# Nanobody variants against an actinomycete hemerythrin HHE protein

The target was a hemerythrin HHE cation-binding protein from Actinomycetes. Its binding site was largely helical, centred on a stretch near the C-terminus and flanked by residues from the N-terminal and middle parts of the chain.

Target sequence: MCEYCGCQAITAIDDLTREHDLVVNLIGEVHGAHAATDNARMAALACRITAVLEPHTQVEEHGLFPALAADFPDHVTALLADHRHIEAVLGEAAHGTPTDPTWPGRLIATLELLREHILKEQDGVFPAALANLNPDDWDAVDTIRTRVGTLLPAPGR

Starting nanobody (VHH): QVQLVESGGGLVQAGGSLRLSCAASGLTVRGHNFAWFRRAPGKEREFVAAIIWISGSTYYADSVKGRFTISRDHAKNTVSLQMNSLRPEDTAVYYCAAVRGKLDADRSDESNYDYWGQGTRVTVSA

Structure prediction before any mutation:
């Protein structure tokens, strides 16, 4: 049994990291579809990435980032801007395969941004959160996660 | 009262191996990033390797990539540097360093590290 806020913090970071791992795997599949000029599969994969990221970014934006904003306001602002840009390009596939001929290249460029964004979170944001957040902050993160869930595969998520 | 204590230095022949260890106390390792730096005689201190404790991500100077491995041990709160295929140019005092997690720290810049060990000497004979 976890008796300290450290266990909550580790669980929260582990869940976010596992969601990142799933997204990175899906990005790899998009590169495969792009090499095959399979725009329909790229669009389907973009929708799968969106589905994983939707609860993930809610936990970040409403739980983790507010707790860091006082100490790191410019970084939080930049991370949020990344979220909006990534969501916009992924969202172009929400209602079918985009017909804009620039979209496949824009998706690839955006997924490269997403990979860089994931690295900043795992190697900068997560250590900073573990160094700076208090038990009440981690309770707030857990409350958001409980409300939004996760699309991680079983067991229990 | 943060303390970083290096150990494992010594004399080794070229082509040999040595394992350095850094014991950390007085800080929460999960919220810190760690690095090894070295200073050769007559030279400035230079970056060797870094590890982000929580993610396990590792970073290496080009000169040691493929020969050195940085790792951490959660049970012992230690950071280690396994040094293989040692060369005479690896001769230096090796320093363990740590810094609280930051969103944008350049891991290779020694000025970003707040805590330093006393160093351990490694001598690689021809």
């Amino acid at each position: 049994m976890c008796e300290y806020c450290g266990c909550q913090a580790i669980t929260a970071i582990d869940d976010l990291t596992r969601e990142h791992d799933l997204v990175v795997n899906l990005i790899g599949e998009v590169h495969g579809a792009h090499a095959a000029t399979d725009n329909a599969r790229m669009a389907a994969l973009a929708c799968r990435i969106t589905a994983v990221l939707e609860p993930h970014t809610q936990v970040e934006e409403h739980g983790l980032f507010p707790a860091l904003a006082a100490d790191f306001p410019d970084h939080v602002t930049a991370l949020l801007a990344d979220h909006r840009h990534i969501e916009a390009v992924l969202g172009e596939a929400a209602h079918g395969t985009p017909t804009d001929p620039t979209w496949p290249g824009r998706l690839i460029a955006t997924l490269e941004l997403l990979r860089e964004h994931i690295l900043k979170e795992q190697d900068g944001v997560f250590p900073a959160a573990l160094a700076n957040l208090n038990p009440d902050d981690w309770d707030a993160v857990d409350t958001i996660r409980t409300r939004v869930g996760t699309l991680l595969p079983a067991p229990g998520r | 009262q943060v303390q970083l204590v290096e150990s494992g230095g010594g004399l080794v022949q070229a082509g040999g191996s040595l394992r350095l260890s850094c014991a950390a106390s007085g800080l929460t390792v999960r919220g810190h990033n760690f690095a090894w730096f070295r200073r050769a005689p007559g030279k400035e201190r230079e970056f060797v390797a870094a590890i982000i404790w929580i993610s396990g991500s590792t970073y290496y100077a080009d000169s040691v990539k493929g020969r050195f491995t940085i790792s951490r041990d959660h049970a012992k709160n230690t950071v280690s540097l396994q040094m293989n295929s040692l060369r005479p140019e690896d001769t230096a005092v090796y320093y363990c360093a740590a810094v609280r997690g930051k969103l944008d720290a350049d891991r290779s810049d020694e000025s970003n590290y707040d805590y330093w060990g006393q160093g351990t000497r490694v001598t690689v004979s021809a």

All structures and binding effects described here were computed rather than measured. Numbering is sequential along each chain and follows no antibody scheme.

In the starting model, the binder's CDR2 surrounded target D123, CDR3 extended from target F72 and H75 to A131, and CDR1 reached target I10. Every substitution was in the binder, and each mutant was compared with the reference, the best design up to that point.

## The loops around target D123 and P127

The first mutant was G31D+Y59N. G31 in CDR1 had grazed target P127, L130 and A131, and Y59 in CDR2 had hydrogen-bonded to target D123. The pair was predicted to diminish binding greatly. No reliable pose emerged; aspartate may have crowded a nonpolar patch, or asparagine fallen short of D123.

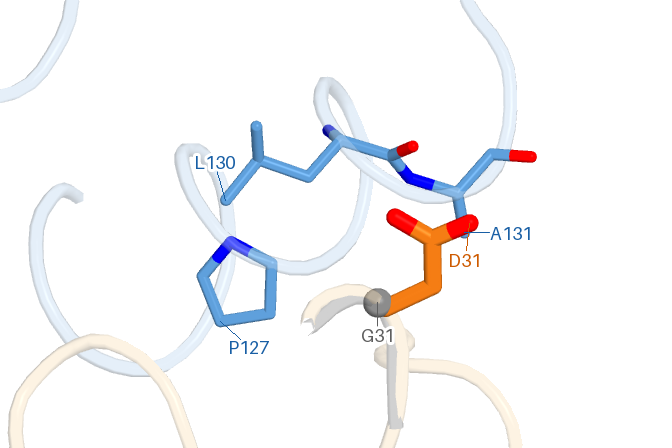
G31D overlaid on the reference pose near target P127, L130 and A131, with the old side chain gray, the new one orange and target residues blue. Dashes in these pictures mark polar contacts in a single prediction; only those that persist from model to model count as bonds in the text.

G31A+I52Y altered the same glycine along with I52, which had rested against target D123. The modelled interaction became far weaker, and the binder could not be placed with confidence. Both substitutions added volume, suggesting limited room at one site or both.

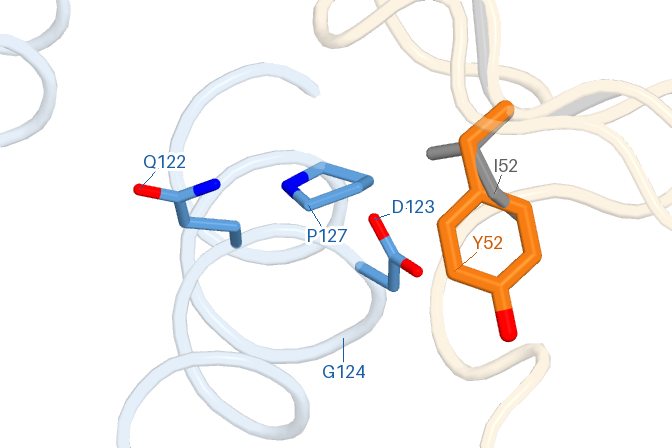
I52Y overlaid on the reference pose beside target Q122, D123, G124 and P127.

I54Y+D104Q replaced an isoleucine lying against target P127 and L130 and an aspartate that contacted and hydrogen-bonded to target H75. This was expected to reduce affinity sharply. The pose was uncertain, and a poor fit of either larger side chain could have been responsible.

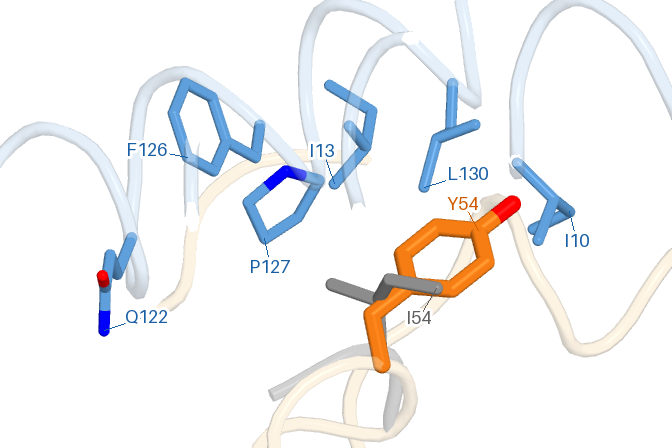
I54Y overlaid on the reference pose among target I10, I13, F126, P127 and L130.

In R30G+G101S, the original arginine had leaned on target I10, while the CDR3 glycine had skimmed target P127, A128, A131 and N132. Predicted binding diminished. No dependable pose was available, but lost packing on I10 and crowding at position 101 were both plausible causes.

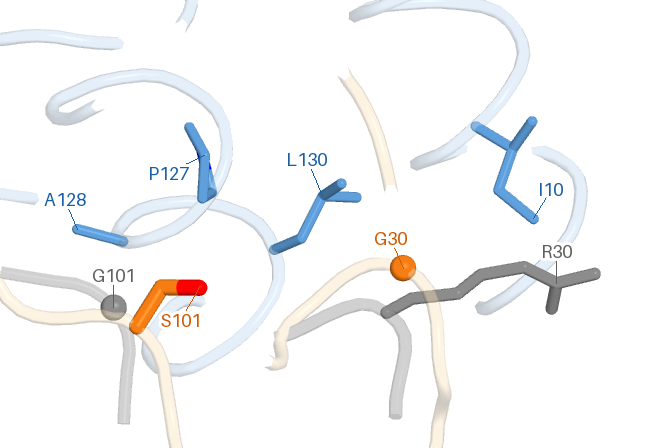
R30G+G101S with target I10, P127, A128 and L130.

N33V changed a CDR1 residue that only brushed target D123 and P127. Expected affinity was essentially unchanged, and the substitution was not kept. Valine made no lasting target contact, and although binder I52 gained packing against P127, this brought no evident benefit.

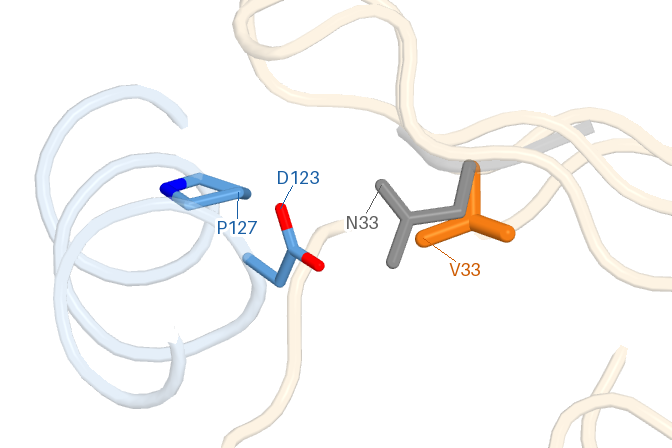
N33V beside target D123 and P127.

S55L+G101Y exchanged a serine hydrogen-bonded to target D123 and the glycine next to target P127 and A128. The modelled interaction got much weaker, leaving the pose unresolved. Leucine lacks serine's hydroxyl, and tyrosine may not have fitted against the helix.

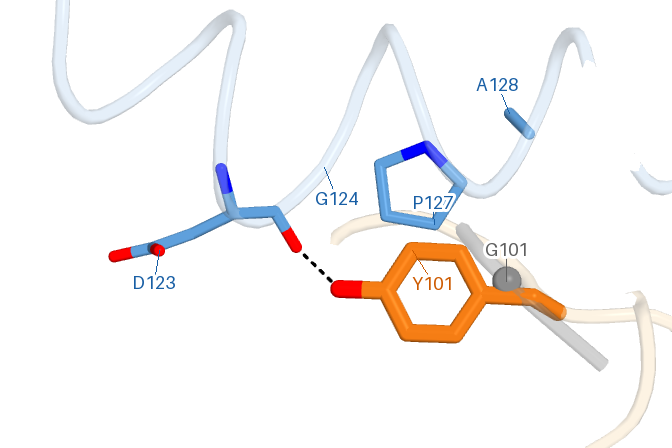
G101Y with target D123, G124, P127 and A128.

S55E+R100L changed that serine together with R100, which had packed against target A131 and hydrogen-bonded to its backbone. A large loss of affinity was predicted. No convincing pose remained, perhaps because glutamate repelled D123 or because leucine could not replace the arginine's bond.

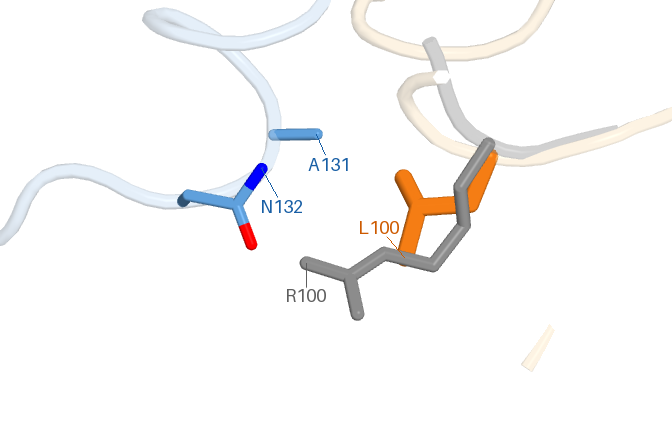
R100L overlaid on the reference pose near target A131 and N132.

Both residues replaced in S55D+Y59L had hydrogen-bonded to target D123. The mutant was predicted to diminish binding severely and had no well-defined pose. Removing hydroxyl donors while placing a negative charge beside the carboxylate probably disrupted this polar cluster.

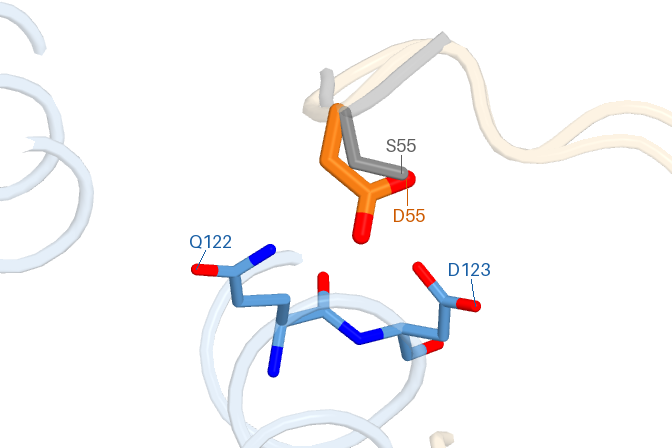
S55D overlaid on the reference pose beside target Q122 and D123.

R30I+I54W altered the residues that had rested on target I10 and on target P127 and L130, respectively. The modelled interaction got weaker, and the binder's placement became unreliable. Both new residues were hydrophobic, so shape may have mattered on this nonpolar patch.

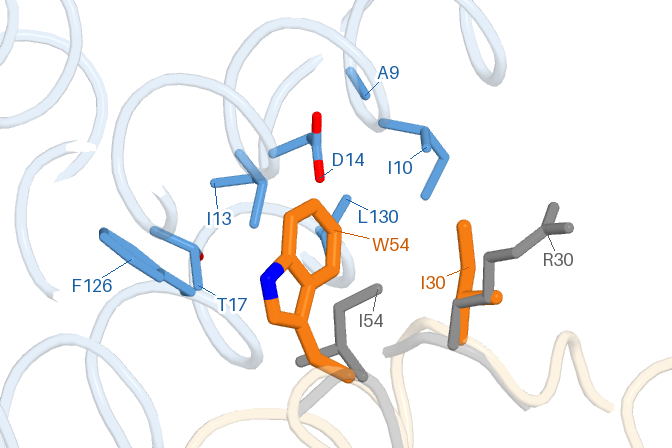
R30I+I54W overlaid on the reference pose near target I10, I13, F126 and L130.

## CDR3 near target H75, and the end of CDR1

D104G+N112E removed the aspartate bonded to target H75 and changed an asparagine that had no stable target contact. The pair was expected to enhance affinity and became the reference. G104 only grazed H75, E112 made no steady contact, and binder R107 lost its hydrogen bond to the backbone of target D123. These contacts did not explain the gain, though glycine may have let the loop relax.

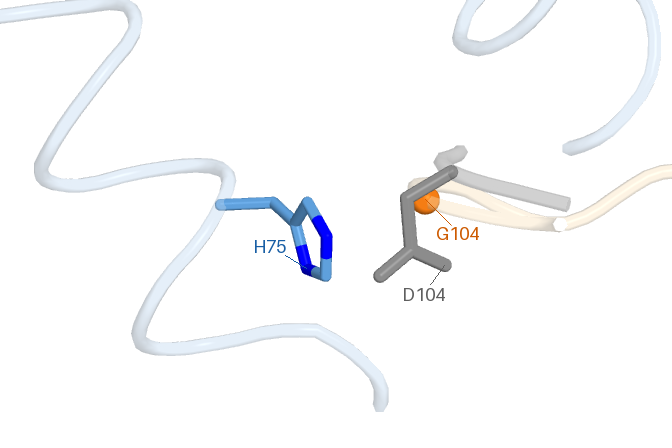
D104G beside target H75.

N33V was then tested on this background, again replacing the asparagine that lightly touched target D123 and P127. Here it was predicted to boost binding and was carried forward. Valine still had no persistent target contact, which suggested an indirect effect, perhaps on loop packing, that depended on the altered CDR3.

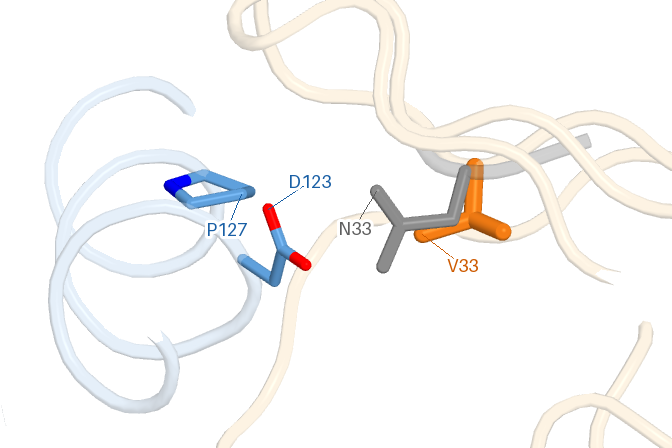
N33V with target D123 and P127.

## The interface around target L119 and D123

S57H+R107T replaced a serine hydrogen-bonded to target D123 and an arginine that by then only brushed it. The modelled interaction got stronger, and this mutant became the reference. H57 kept the hydrogen bond and also packed against target L119 and D123. T107 made no steady contact, and binder I52 lost packing on target P127. Histidine's combination of a donor and a flat ring may have helped, but its effect was not isolated.

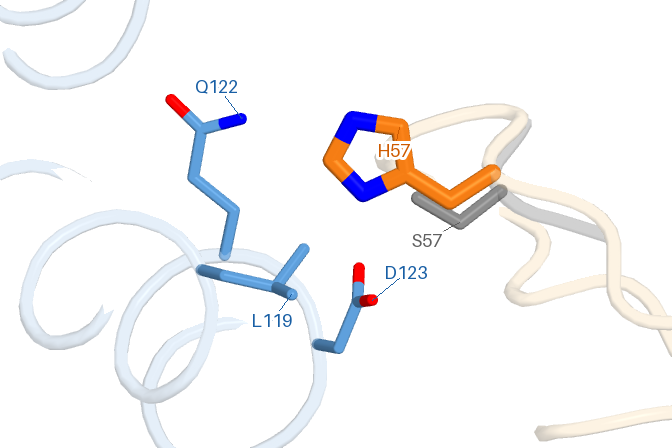
S57H with target L119, Q122 and D123.

G31R+H57L changed the glycine near target P127, L130 and A131 and the histidine engaging target L119 and D123. Expected affinity fell steeply, and no trustworthy pose was found. Leucine could not supply the hydrogen bond, while arginine may have been too large for position 31.

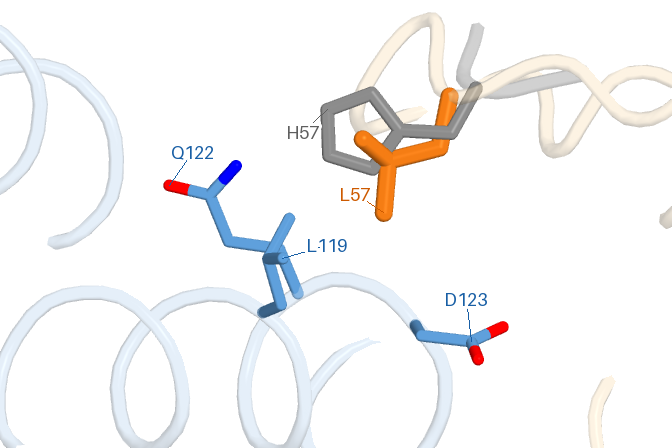
H57L with target L119, Q122 and D123.

In I52R+G104T, the isoleucine had packed against target D123 and the glycine had skimmed target H75. Binding was predicted to diminish greatly, with the pose left uncertain. Although opposite in charge to D123, arginine may not have fitted there; alternatively, threonine may have restricted CDR3.

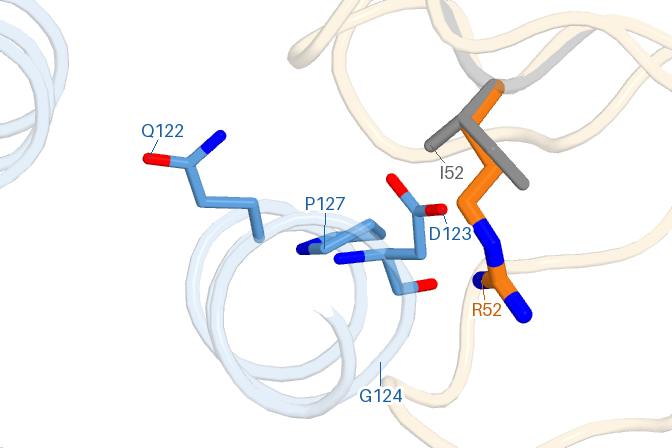
I52R overlaid on the reference pose beside target Q122, D123, G124 and P127.

## CDR3 between target F72 and A128

G31A+L103S paired a methyl group at the glycine near target P127 with replacement of the leucine nestled among target F72, H75, G124 and V125. The modelled interaction weakened drastically and lacked a reliable pose. A small polar serine would probably leave that pocket unfilled, although G31A could also have contributed.

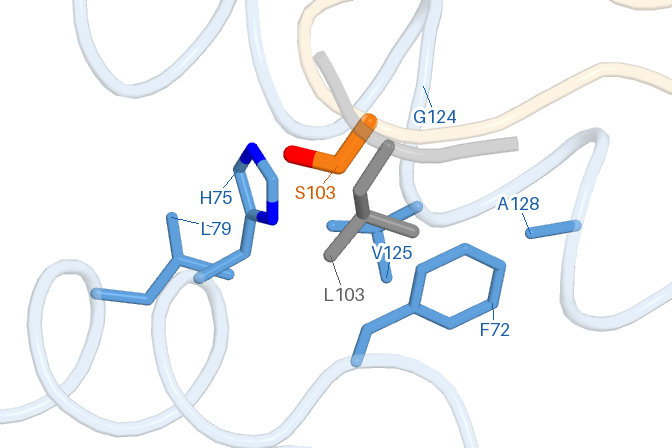
L103S overlaid on the reference pose among target F72, H75, L79, G124, V125 and A128.

G101Y+S111D altered the glycine bordering target P127 and A128 and a serine with no lasting target contact. It was expected to reduce affinity greatly. The pose was unresolved, but crowding by tyrosine seemed the likelier cause, since only position 101 had touched the helix.

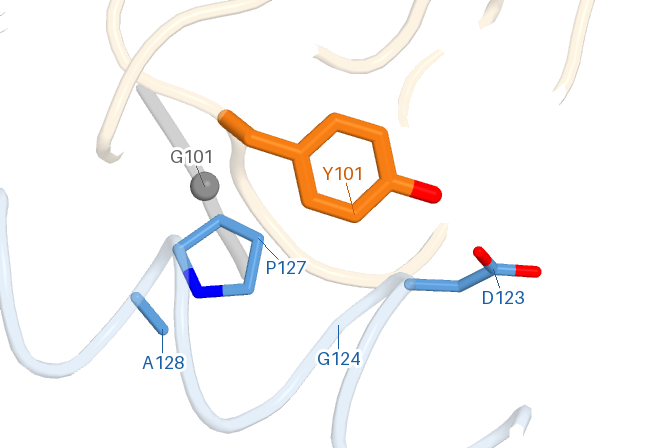
G101Y beside target D123, G124, P127 and A128.

G101I+K102W changed the same glycine and the adjacent lysine, which had lain against target F72. Predicted binding dropped markedly, and the binder could not be positioned reliably. Either the branched isoleucine or the bulky indole may have displaced the loop.

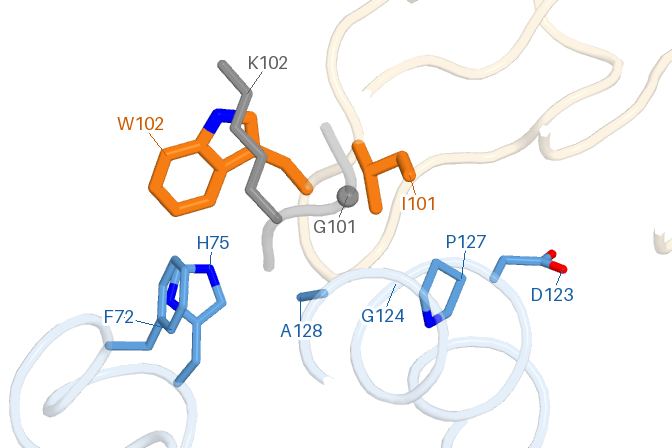
G101I+K102W with target F72, H75, G124, P127 and A128.

S55R+G101L replaced a serine that packed against target Q122 and hydrogen-bonded to D123, plus the glycine beside target A128. The modelled interaction became far weaker, without a credible pose. Both sites may have been too confined for long side chains, whatever their charge.

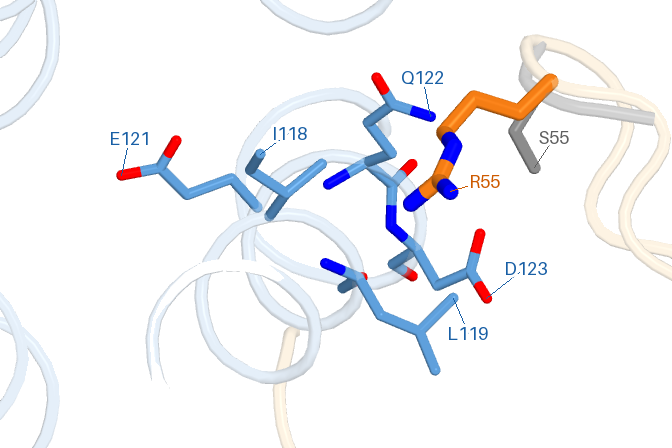
S55R overlaid on the reference pose near target L119, E121, Q122 and D123.

## The interface as a whole

The best design carried N33V+S57H+D104G+R107T+N112E. It was predicted to bind far more strongly than the starting nanobody, and its interface was modelled with confidence.

Final sequence: QVQLVESGGGLVQAGGSLRLSCAASGLTVRGHVFAWFRRAPGKEREFVAAIIWISGHTYYADSVKGRFTISRDHAKNTVSLQMNSLRPEDTAVYYCAAVRGKLGADTSDESEYDYWGQGTRVTVSA

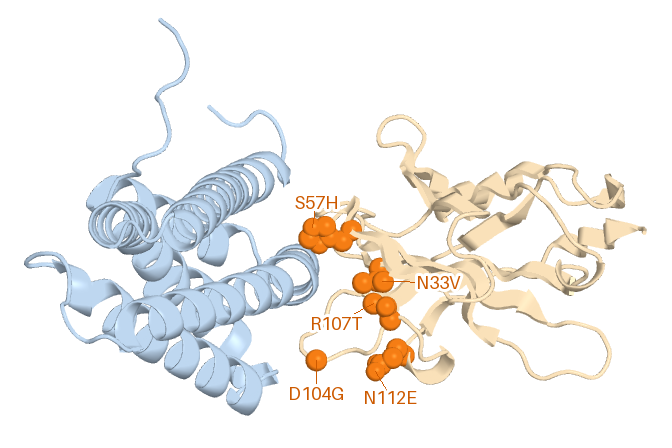
The final complex, with the target pale blue, the binder pale orange and side chains that differ from the start shown as orange spheres.

The predictions favored a binder that surrounded target D123 with hydrogen-bond donors: a small serine at 55, tyrosine at 59 and histidine at 57, whose ring also reached target L119. Aliphatic residues supplied packing, with I52 on target D123, I54 on target P127 and L130, and L103 in the pocket by target F72 and V125. Long basic side chains lined the edges, where R30 met target I10, K102 met target F72, and R100 hydrogen-bonded to the target's A131 backbone and N132.

Positions with little direct contact also mattered. The models preferred G104 together with E112, and favored V33 only once that pair was present.

The unfavorable substitutions all came in pairs, so their individual effects remain inferred. With that limit, the predictions favored keeping glycine at binder positions 31 and 101, and avoiding charged or bulky residues at 55, larger residues at 52 and 54, loss of the donors at 57 and 59, and a small polar residue at 103.